# Editing a helical minibinder against lithostathine-2

The starting design is a 77-residue minibinder with two helices, set against lithostathine-2 isoform X2 from muroid rodents.

Target sequence: MAQNIEYHVLFTCLMLLSCSQGLKAEEDLPTDAEDHPSARITCPEGANAYGSYCYYFIEDRMTWGEADLFCQNMNSGHLVSLLSQAEDNFVASLVKESGTTVSNVWIGLHDPKNNRRWHWSSGSLFLHKAWATGAPSTTNRGFCVSLTSNTAYKKWKDENCDAQYSFVCKFKA

Starting design: NTKIELQFLMPQMQLLVRRFVKKMKELIKQYEKAKKKGDKKKAKKVFFEMIATTLKFQKEYQAMQRKKRRLERLLSQ

Predicted complex (target, then binder):
């Protein structure tokens, strides 16, 4: 068994090798992704196309603000806006197909002024609503919005923005 | 679109690092607990899991770095 000092040295050496890698760079083989039968937008590998946007589920749990900032690294990326029932259903299916655990899932709706005026982080107009029964709460108010596992991710609930949940990003192809 | 692919790849590399750090913190905690208990079998098992985790991370991160360099070359054409 390596001593505590030796394991720290080994860990540091491995991390330095990772950072200073000058070894042979092998190109990855091209992906043989099948072309779709109709003209559609093309999303990066791993992201899902729907309408004019790309959607990407991240299982890693973050606060609402961290999640939205993470999505902003992508092209015009934000936490997902849900502008129709069809979009609600698509995103719910995406989350279910990801094999995720029973975590709720952040979406881009929030109440930044704590006045029950809801805004999408993307700037899209807030017209479509899919609140779960009893949401938004009048007695235990939350200021960020998630999809709930008990509604199969089809309905929305206001939540404490500091809760750490999985999330869905929406970005432009 | 190469720019969009690069913008998508870079946050995925950040996720890989985040997951590695989280896993390593968990394993270090298990290792220290096993050493405190004098459970040499458990400590040895966790130590080898730390090595395996690090090697898996290096392989995956290097693959993403190669893809990143490929995309950057395409953008510089």
């Amino acid at each position: 068994m390596a001593q505590n000092i030796e394991y720290h040295v080994l860990f540091t050496c491995l991390m330095l090798l990772s950072c200073s890698q000058g070894l042979k760079a092998e190109e990855d083989l091209p992906t043989d992704a099948e072309d779709h039968p109709s003209a559609r937008i093309t999303c990066p590998e791993g992201a899902n196309a729907y309408g004019s946007y790309c959607y990407y589920f991240i299982e890693d749990r973050m606060t609402w603000g961290e999640a939205d900032l993470f999505c902003q690294n992508m092209n015009s990326g934000h936490l997902v806006s849900l502008l129709s029932q069809a979009e609600d259903n698509f995103v719910a299916s995406l989350v279910k197909e990801s094999g995720t655990t029973v975590s709720n899932v952040w979406i881009g709706l929030h109440d930044p002024k704590n006045n029950r005026r809801w805004h999408w982080s993307s700037g899209s107009l807030f017209l479509h609503k899919a609140w779960a029964t009893g949401a938004p709460s009048t007695t235990n108010r939350g200021f960020c919005v998630s999809l709930t596992s008990n509604t199969a991710y089809k309905k929305w609930k206001d939540e404490n923005c500091d809760a750490q949940y999985s999330f869905v990003c929406k970005f432009k192809a | 679109n190469t720019k969009i692919e690069l913008q998508f790849l870079m946050p995925q590399m950040q996720l890989l690092v985040r997951r590695f750090v989280k896993k390593m913190k968990e394993l270090i905690k298990q290792y220290e607990k096993a050493k405190k208990k004098g459970d040499k079998k458990k400590a040895k098992k966790v130590f080898f899991e730390m090595i395996a985790t690090t090697l898996k991370f290096q392989k995956e991160y290097q693959a993403m770095q190669r893809k990143k360099r490929r995309l950057e070359r395409l953008l510089s054409q």

Every structure and binding effect here is a computed estimate, and none has been measured.

Along the first helix, Ile4, Phe8, Pro11 and Leu15 rest on a largely nonpolar target surface that includes Pro44, Tyr56, Ile58, Phe70 and Met74. The binder's Gln12, Arg18 and Arg19 add polar links to the target's Tyr56, Arg61 backbone and Asp60, respectively. The second helix meets the target's N-terminal stretch between Gln21 and Asp28. Each candidate edits the binder's best version so far, called the incumbent.

## 1. Arginine in place of Glu5

Glu5, on the first helix, only grazes the target's Pro44, and arginine reverses its charge. Binding-wise, the variant is predicted to be essentially unchanged, so the starting design stays. Arginine grazes the same proline, which suggests that neither charge finds a useful partner here.

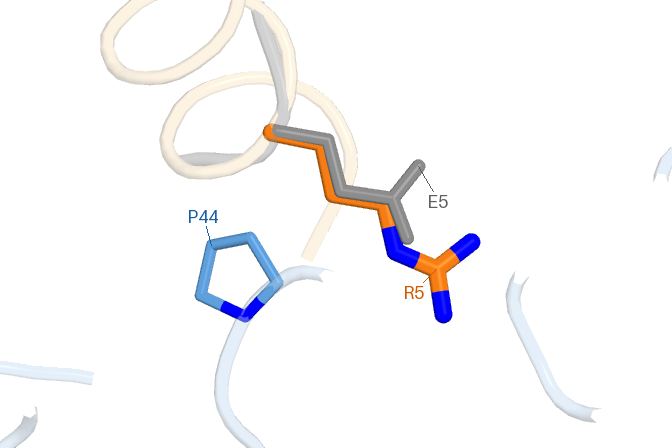
Arginine (orange) in place of Glu5 (gray), with the target's Pro44 in blue. Only one of the repeated predictions is pictured each time, with dashes for its possible hydrogen bonds; the text counts only contacts that most of the models share.

## 2. Tyrosine in place of Phe8

Phe8 nestles among the target's Pro44, Ala47, Tyr56, Met74 and Phe171, and tyrosine adds a hydroxyl to its ring. For this variant, the modelled interface binds far worse, and the edit is dropped. No reliable placement emerges for the binder. Plausibly, the pocket lacks room for the hydroxyl or cannot repay the cost of pulling it out of water.

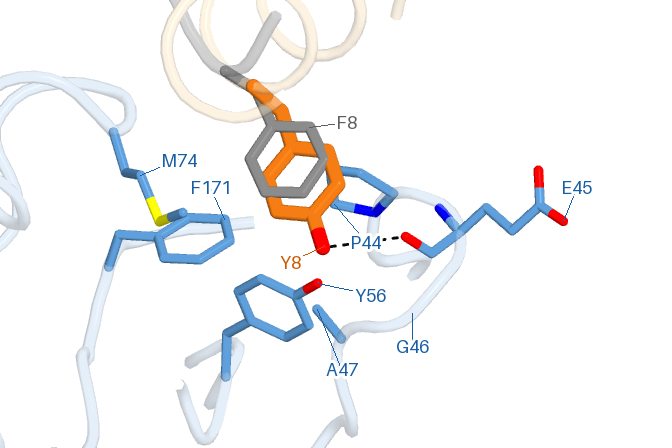
Tyrosine in place of Phe8, with target residues including Pro44, Tyr56, Met74 and Phe171.

## 3. Arginine in place of Phe8

This edit trades the ring in that same pocket for a flexible, charged chain. The modelling suggests that it greatly loosens binding, so Phe8 stays. Again the binder's position is uncertain. Burying a charge among nonpolar side chains is probably costly, as is losing the ring's packing.

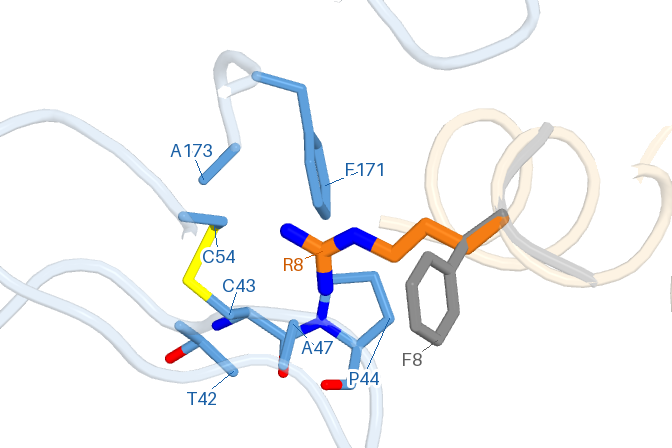
Arginine in place of Phe8, overlaid on the incumbent's pose, with target residues including Pro44, Ala47 and Phe171.

## 4. Tryptophan in place of Phe8

Tryptophan offers a larger aromatic surface to the pocket around Phe8. It presumably makes the binder far inferior to the incumbent in predicted binding, and is discarded.

The new ring keeps the same neighbours and hydrogen-bonds to the backbone of the target's Glu45. Elsewhere, the binder's Gln14 gains a hydrogen bond to target Asn73, while Ile4 loses touch with target Asn75. These contacts do not explain so large a loss, though the bulkier ring may strain the fit.

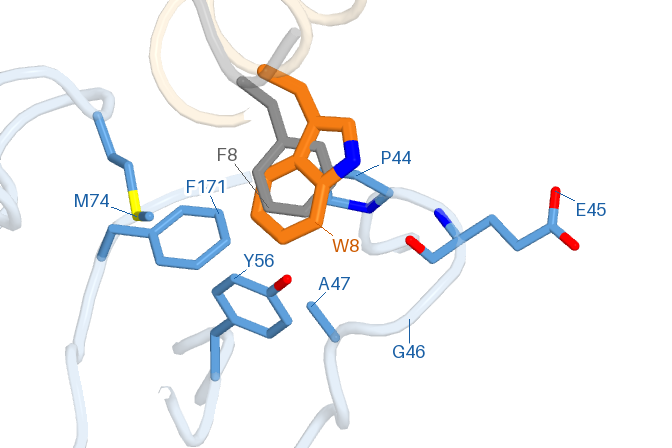
Tryptophan in place of Phe8, with target residues including Pro44, Glu45, Tyr56 and Phe171.

## 5. Valine in place of Ile4

Ile4, early in the first helix, leans on the target's Pro44, Asn75 and Ala173. Valine is similarly branched but one carbon smaller. The prediction flags this candidate as probably tighter, and it becomes the incumbent. Valine keeps the same partners, so the gain may come from an easier fit in limited space.

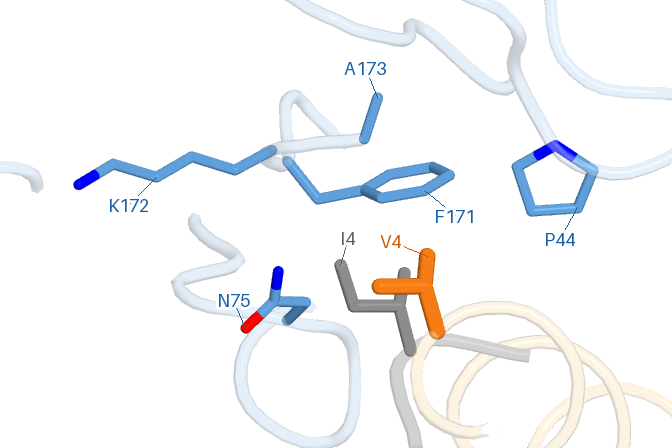
Valine in place of Ile4, with target residues including Pro44, Asn75 and Ala173.

## 6. Methionine in place of Gln14

Gln14 brushes the target's Phe70 and Asn73, and methionine is a nonpolar alternative of similar length. With this edit, the binder is expected to bind about as well as before, so Gln14 stays. The binder shifts, but methionine still only skims those residues, apparently burying too little surface to help.

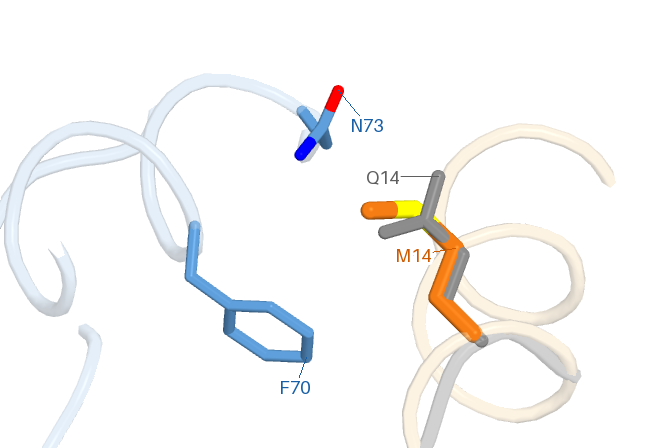
Methionine in place of Gln14, beside the target's Phe70 and Asn73.

## 7. Lysine in place of Glu60

The binder's Glu60 sits on the second helix with no lasting target contact. Predicted binding is about unchanged with lysine there, and the incumbent stands. Although the binder repositions, lysine finds no steady partner either, which probably explains why reversing the charge matters so little.

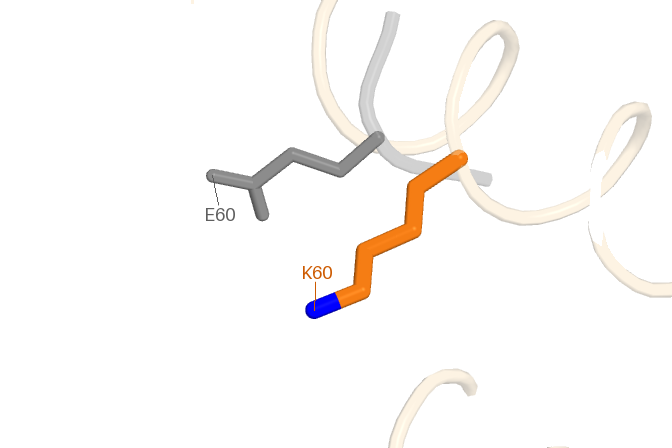
Lysine in place of Glu60, with no target residue near enough to draw.

## 8. Alanine in place of Val4

Alanine removes the branches with which Val4 meets the target's Pro44, Asn75 and Ala173. The resulting interface is predicted to bind worse, so valine stays. The binder moves, and alanine scarcely reaches those residues. With isoleucine also behind valine, this site seems to prefer an intermediate size.

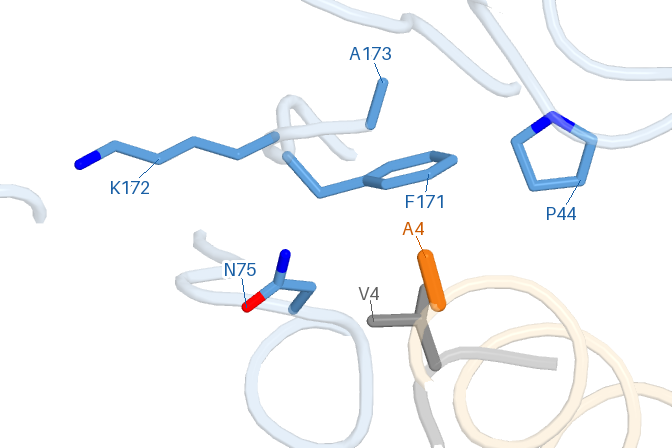
Alanine in place of Val4, with target residues including Pro44, Asn75 and Ala173.

## 9. Alanine in place of Pro11

In the incumbent, Pro11 lies within the first helix against the target's Phe70, Asn73 and Met74. The modelled complex suggests that alanine tightens binding, and the edit joins Val4 in a new incumbent.

Alanine keeps contact with Phe70 and Met74 but gives up Asn73. As the binder resettles, its Val4 reaches target Phe171 and its Gln14 hydrogen-bonds to target Asn73. Proline lacks the backbone NH that helices use for hydrogen bonding, so replacing it may let a more regular helix lie along the target.

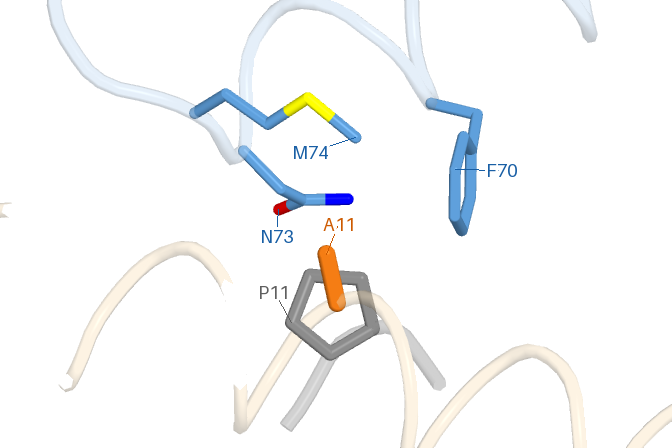
Alanine in place of Pro11, with the target's Phe70, Asn73 and Met74.

## 10. Leucine in place of Gln58

The binder's Gln58, on the second helix, has no stable hold on the target. Nonpolar leucine leaves predicted binding on par with the incumbent and is not kept. The pose changes, yet leucine also lacks a steady contact, so its greasy surface apparently goes unused.

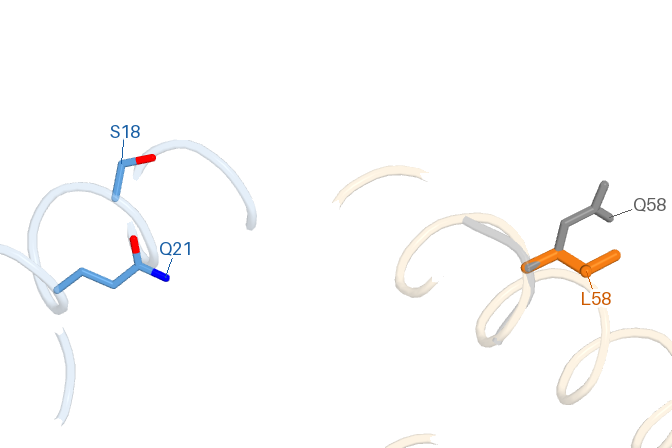
Leucine in place of Gln58, with the target's Ser18 and Gln21.

## 11. Asparagine in place of Gln58

Asparagine keeps the amide of the unengaged Gln58 on a shorter stalk. Its computed binding is probably indistinguishable from the incumbent's, so glutamine remains. In a shifted pose, asparagine grazes the target's Leu17, seemingly too lightly to matter.

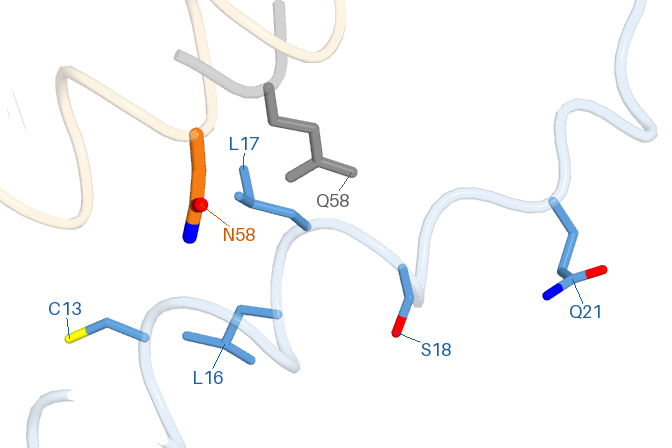
Asparagine in place of Gln58, with target residues including Leu17, Ser18 and Gln21.

## 12. Valine in place of Ala11

Ala11 rests on the target's Phe70 and Met74, and valine adds bulk there. The binder ends up with much the same predicted binding, so alanine stays.

Valine also reaches target Asn73. As the binder shifts, Phe8 picks up target Gly46 and Arg18 forms a salt bridge with target Asp60, but Gln12 and Gln14 lose their hydrogen bonds to target Tyr56 and Asn73. These changes may cancel. The tie also suggests that alanine's earlier gain comes mainly from removing proline.

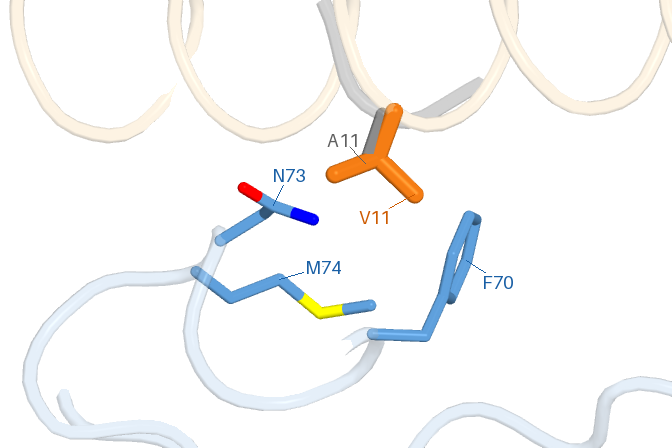
Valine in place of Ala11, with the target's Phe70, Asn73 and Met74.

## 13. Lysine in place of Gln58

This edit puts a positive charge where Gln58 has no regular target partner. In modelled binding, the variant is effectively unchanged and is set aside. The binder moves without lysine engaging. Like leucine and asparagine, it seems to lie outside the working interface.

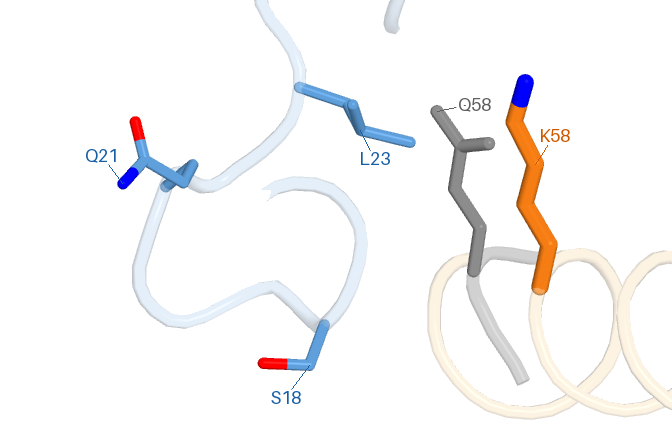
Lysine in place of Gln58, with the target's Ser18, Gln21 and Leu23.

## 14. Isoleucine in place of Phe20

Phe20 is on the first helix but makes no persistent target contact. With isoleucine replacing its ring, the interface is expected to bind much the same, and Phe20 stays. Isoleucine gains no firm contact in the altered pose, so the ring is probably dispensable for recognition.

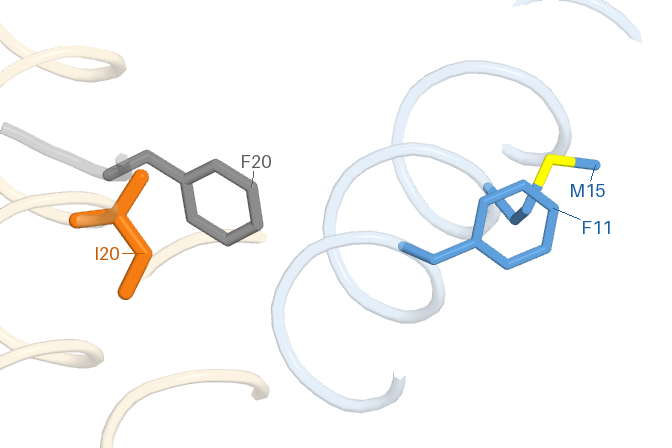
Isoleucine in place of Phe20, with the target's Phe11 and Met15.

## 15. Tyrosine in place of Gln7

The binder's Gln7 lies against the target's Asn75, and tyrosine swaps its amide for a ring. The modelled complex suggests no real change in binding, so the incumbent holds. Despite some movement, tyrosine rests on the same asparagine, a contact that either side chain seems able to supply.

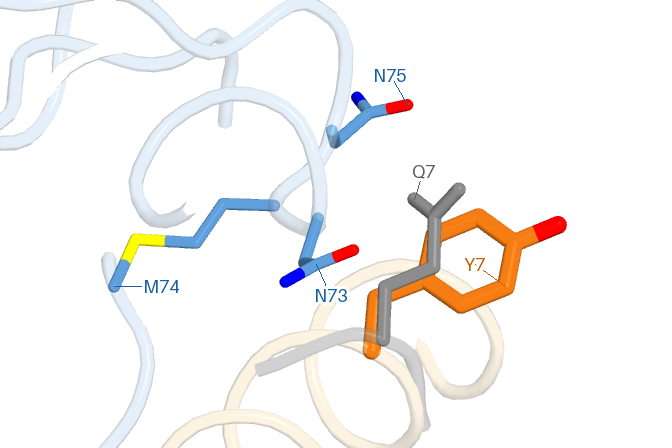
Tyrosine in place of Gln7, with the target's Asn73, Met74 and Asn75.

## 16. Arginine in place of Leu15

Leu15 presses on the target's Ile58, Asp60 and Phe70, so arginine brings a positive charge toward both acidic and nonpolar neighbours. The edit is predicted to make the binder far inferior to the incumbent, and leucine stays. With no dependable pose, new contacts cannot be read. Any attraction to Asp60 probably fails to repay the loss of leucine's hydrophobic fit against Ile58 and Phe70.

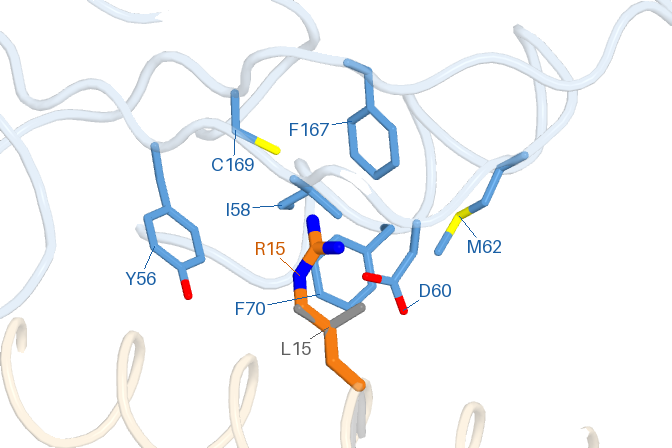
Arginine in place of Leu15, overlaid on the incumbent's pose, with target residues including Ile58, Asp60 and Phe70.

## 17. Isoleucine in place of Lys25

Lys25 lies farther along the first helix without a consistent target contact, and isoleucine removes its charge. The prediction marks this candidate as probably no different in binding, so lysine stays. The binder shifts, but isoleucine apparently finds no surface to settle on.

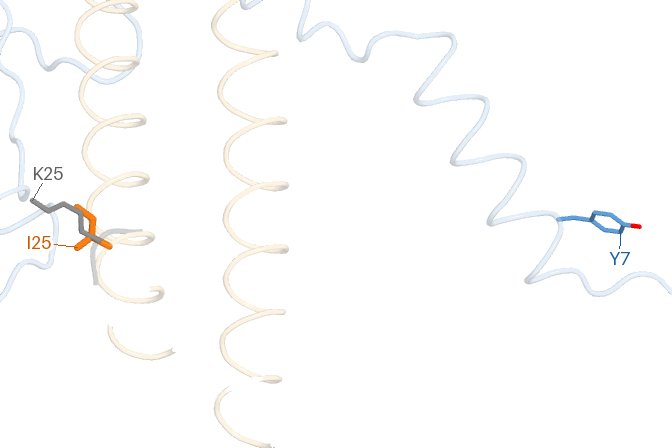
Isoleucine in place of Lys25, with the target's Tyr7.

## 18. Leucine in place of Met50

Met50, on the second helix, has no settled contact with the target. With leucine, also nonpolar but branched, the binder ends up binding about as well in the model, and the edit is not kept. In the adjusted pose, leucine just brushes the target's Val9, likely too little to add grip.

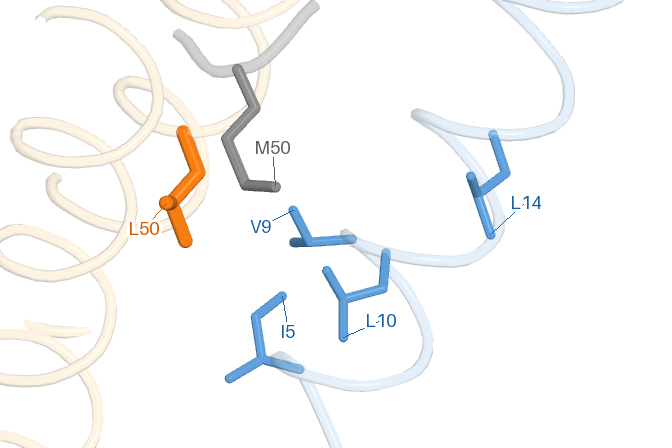
Leucine in place of Met50, with the target's Ile5, Val9, Leu10 and Leu14.

## What this target wants from a binder

The best design is candidate 9, which carries valine in place of Ile4 and alanine in place of Pro11. It is predicted to bind far better than the start, through a confidently modelled interface.

Final design: NTKVELQFLMAQMQLLVRRFVKKMKELIKQYEKAKKKGDKKKAKKVFFEMIATTLKFQKEYQAMQRKKRRLERLLSQ

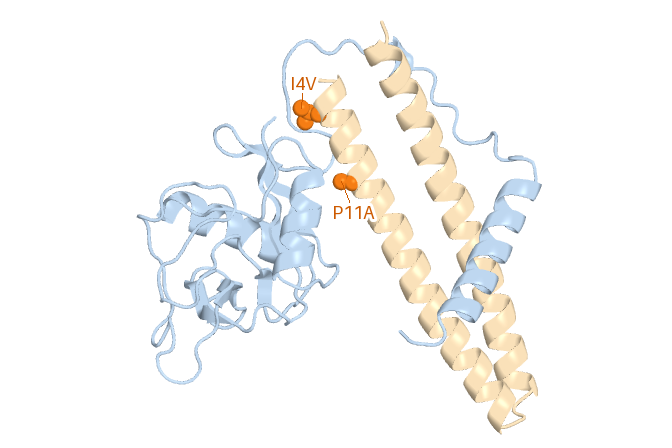
The final complex, with the target pale blue, the binder pale orange, and the changed side chains, Val4 and Ala11, as orange spheres.

The predictions favor a regular helix with closely sized nonpolar side chains along one face. Binder position 8 prefers phenylalanine in the target pocket formed by Pro44, Ala47, Tyr56, Met74 and Phe171. Position 4 does best with valine, ahead of both isoleucine and alanine. Position 11 takes alanine or valine against target Phe70 and Met74. Leucine suits position 15, over target Ile58 and Phe70, though arginine is the only alternative tried.

Polar contacts border this core. The binder's Gln12, Gln14 and Arg18 hydrogen-bond to the target's Tyr56, Asn73 and Arg61 backbone, respectively, and Arg19 forms a salt bridge with target Asp60. Their individual worth is not established here.

The predictions argue against a hydroxyl, a larger ring or arginine at position 8, proline at 11, and arginine at 15. An extra hydrogen bond or a nearby opposite charge is no assurance of a gain. Edits at the rim and on the second helix change little, so the modelled advantage lies in the fit of positions 4, 8, 11 and 15.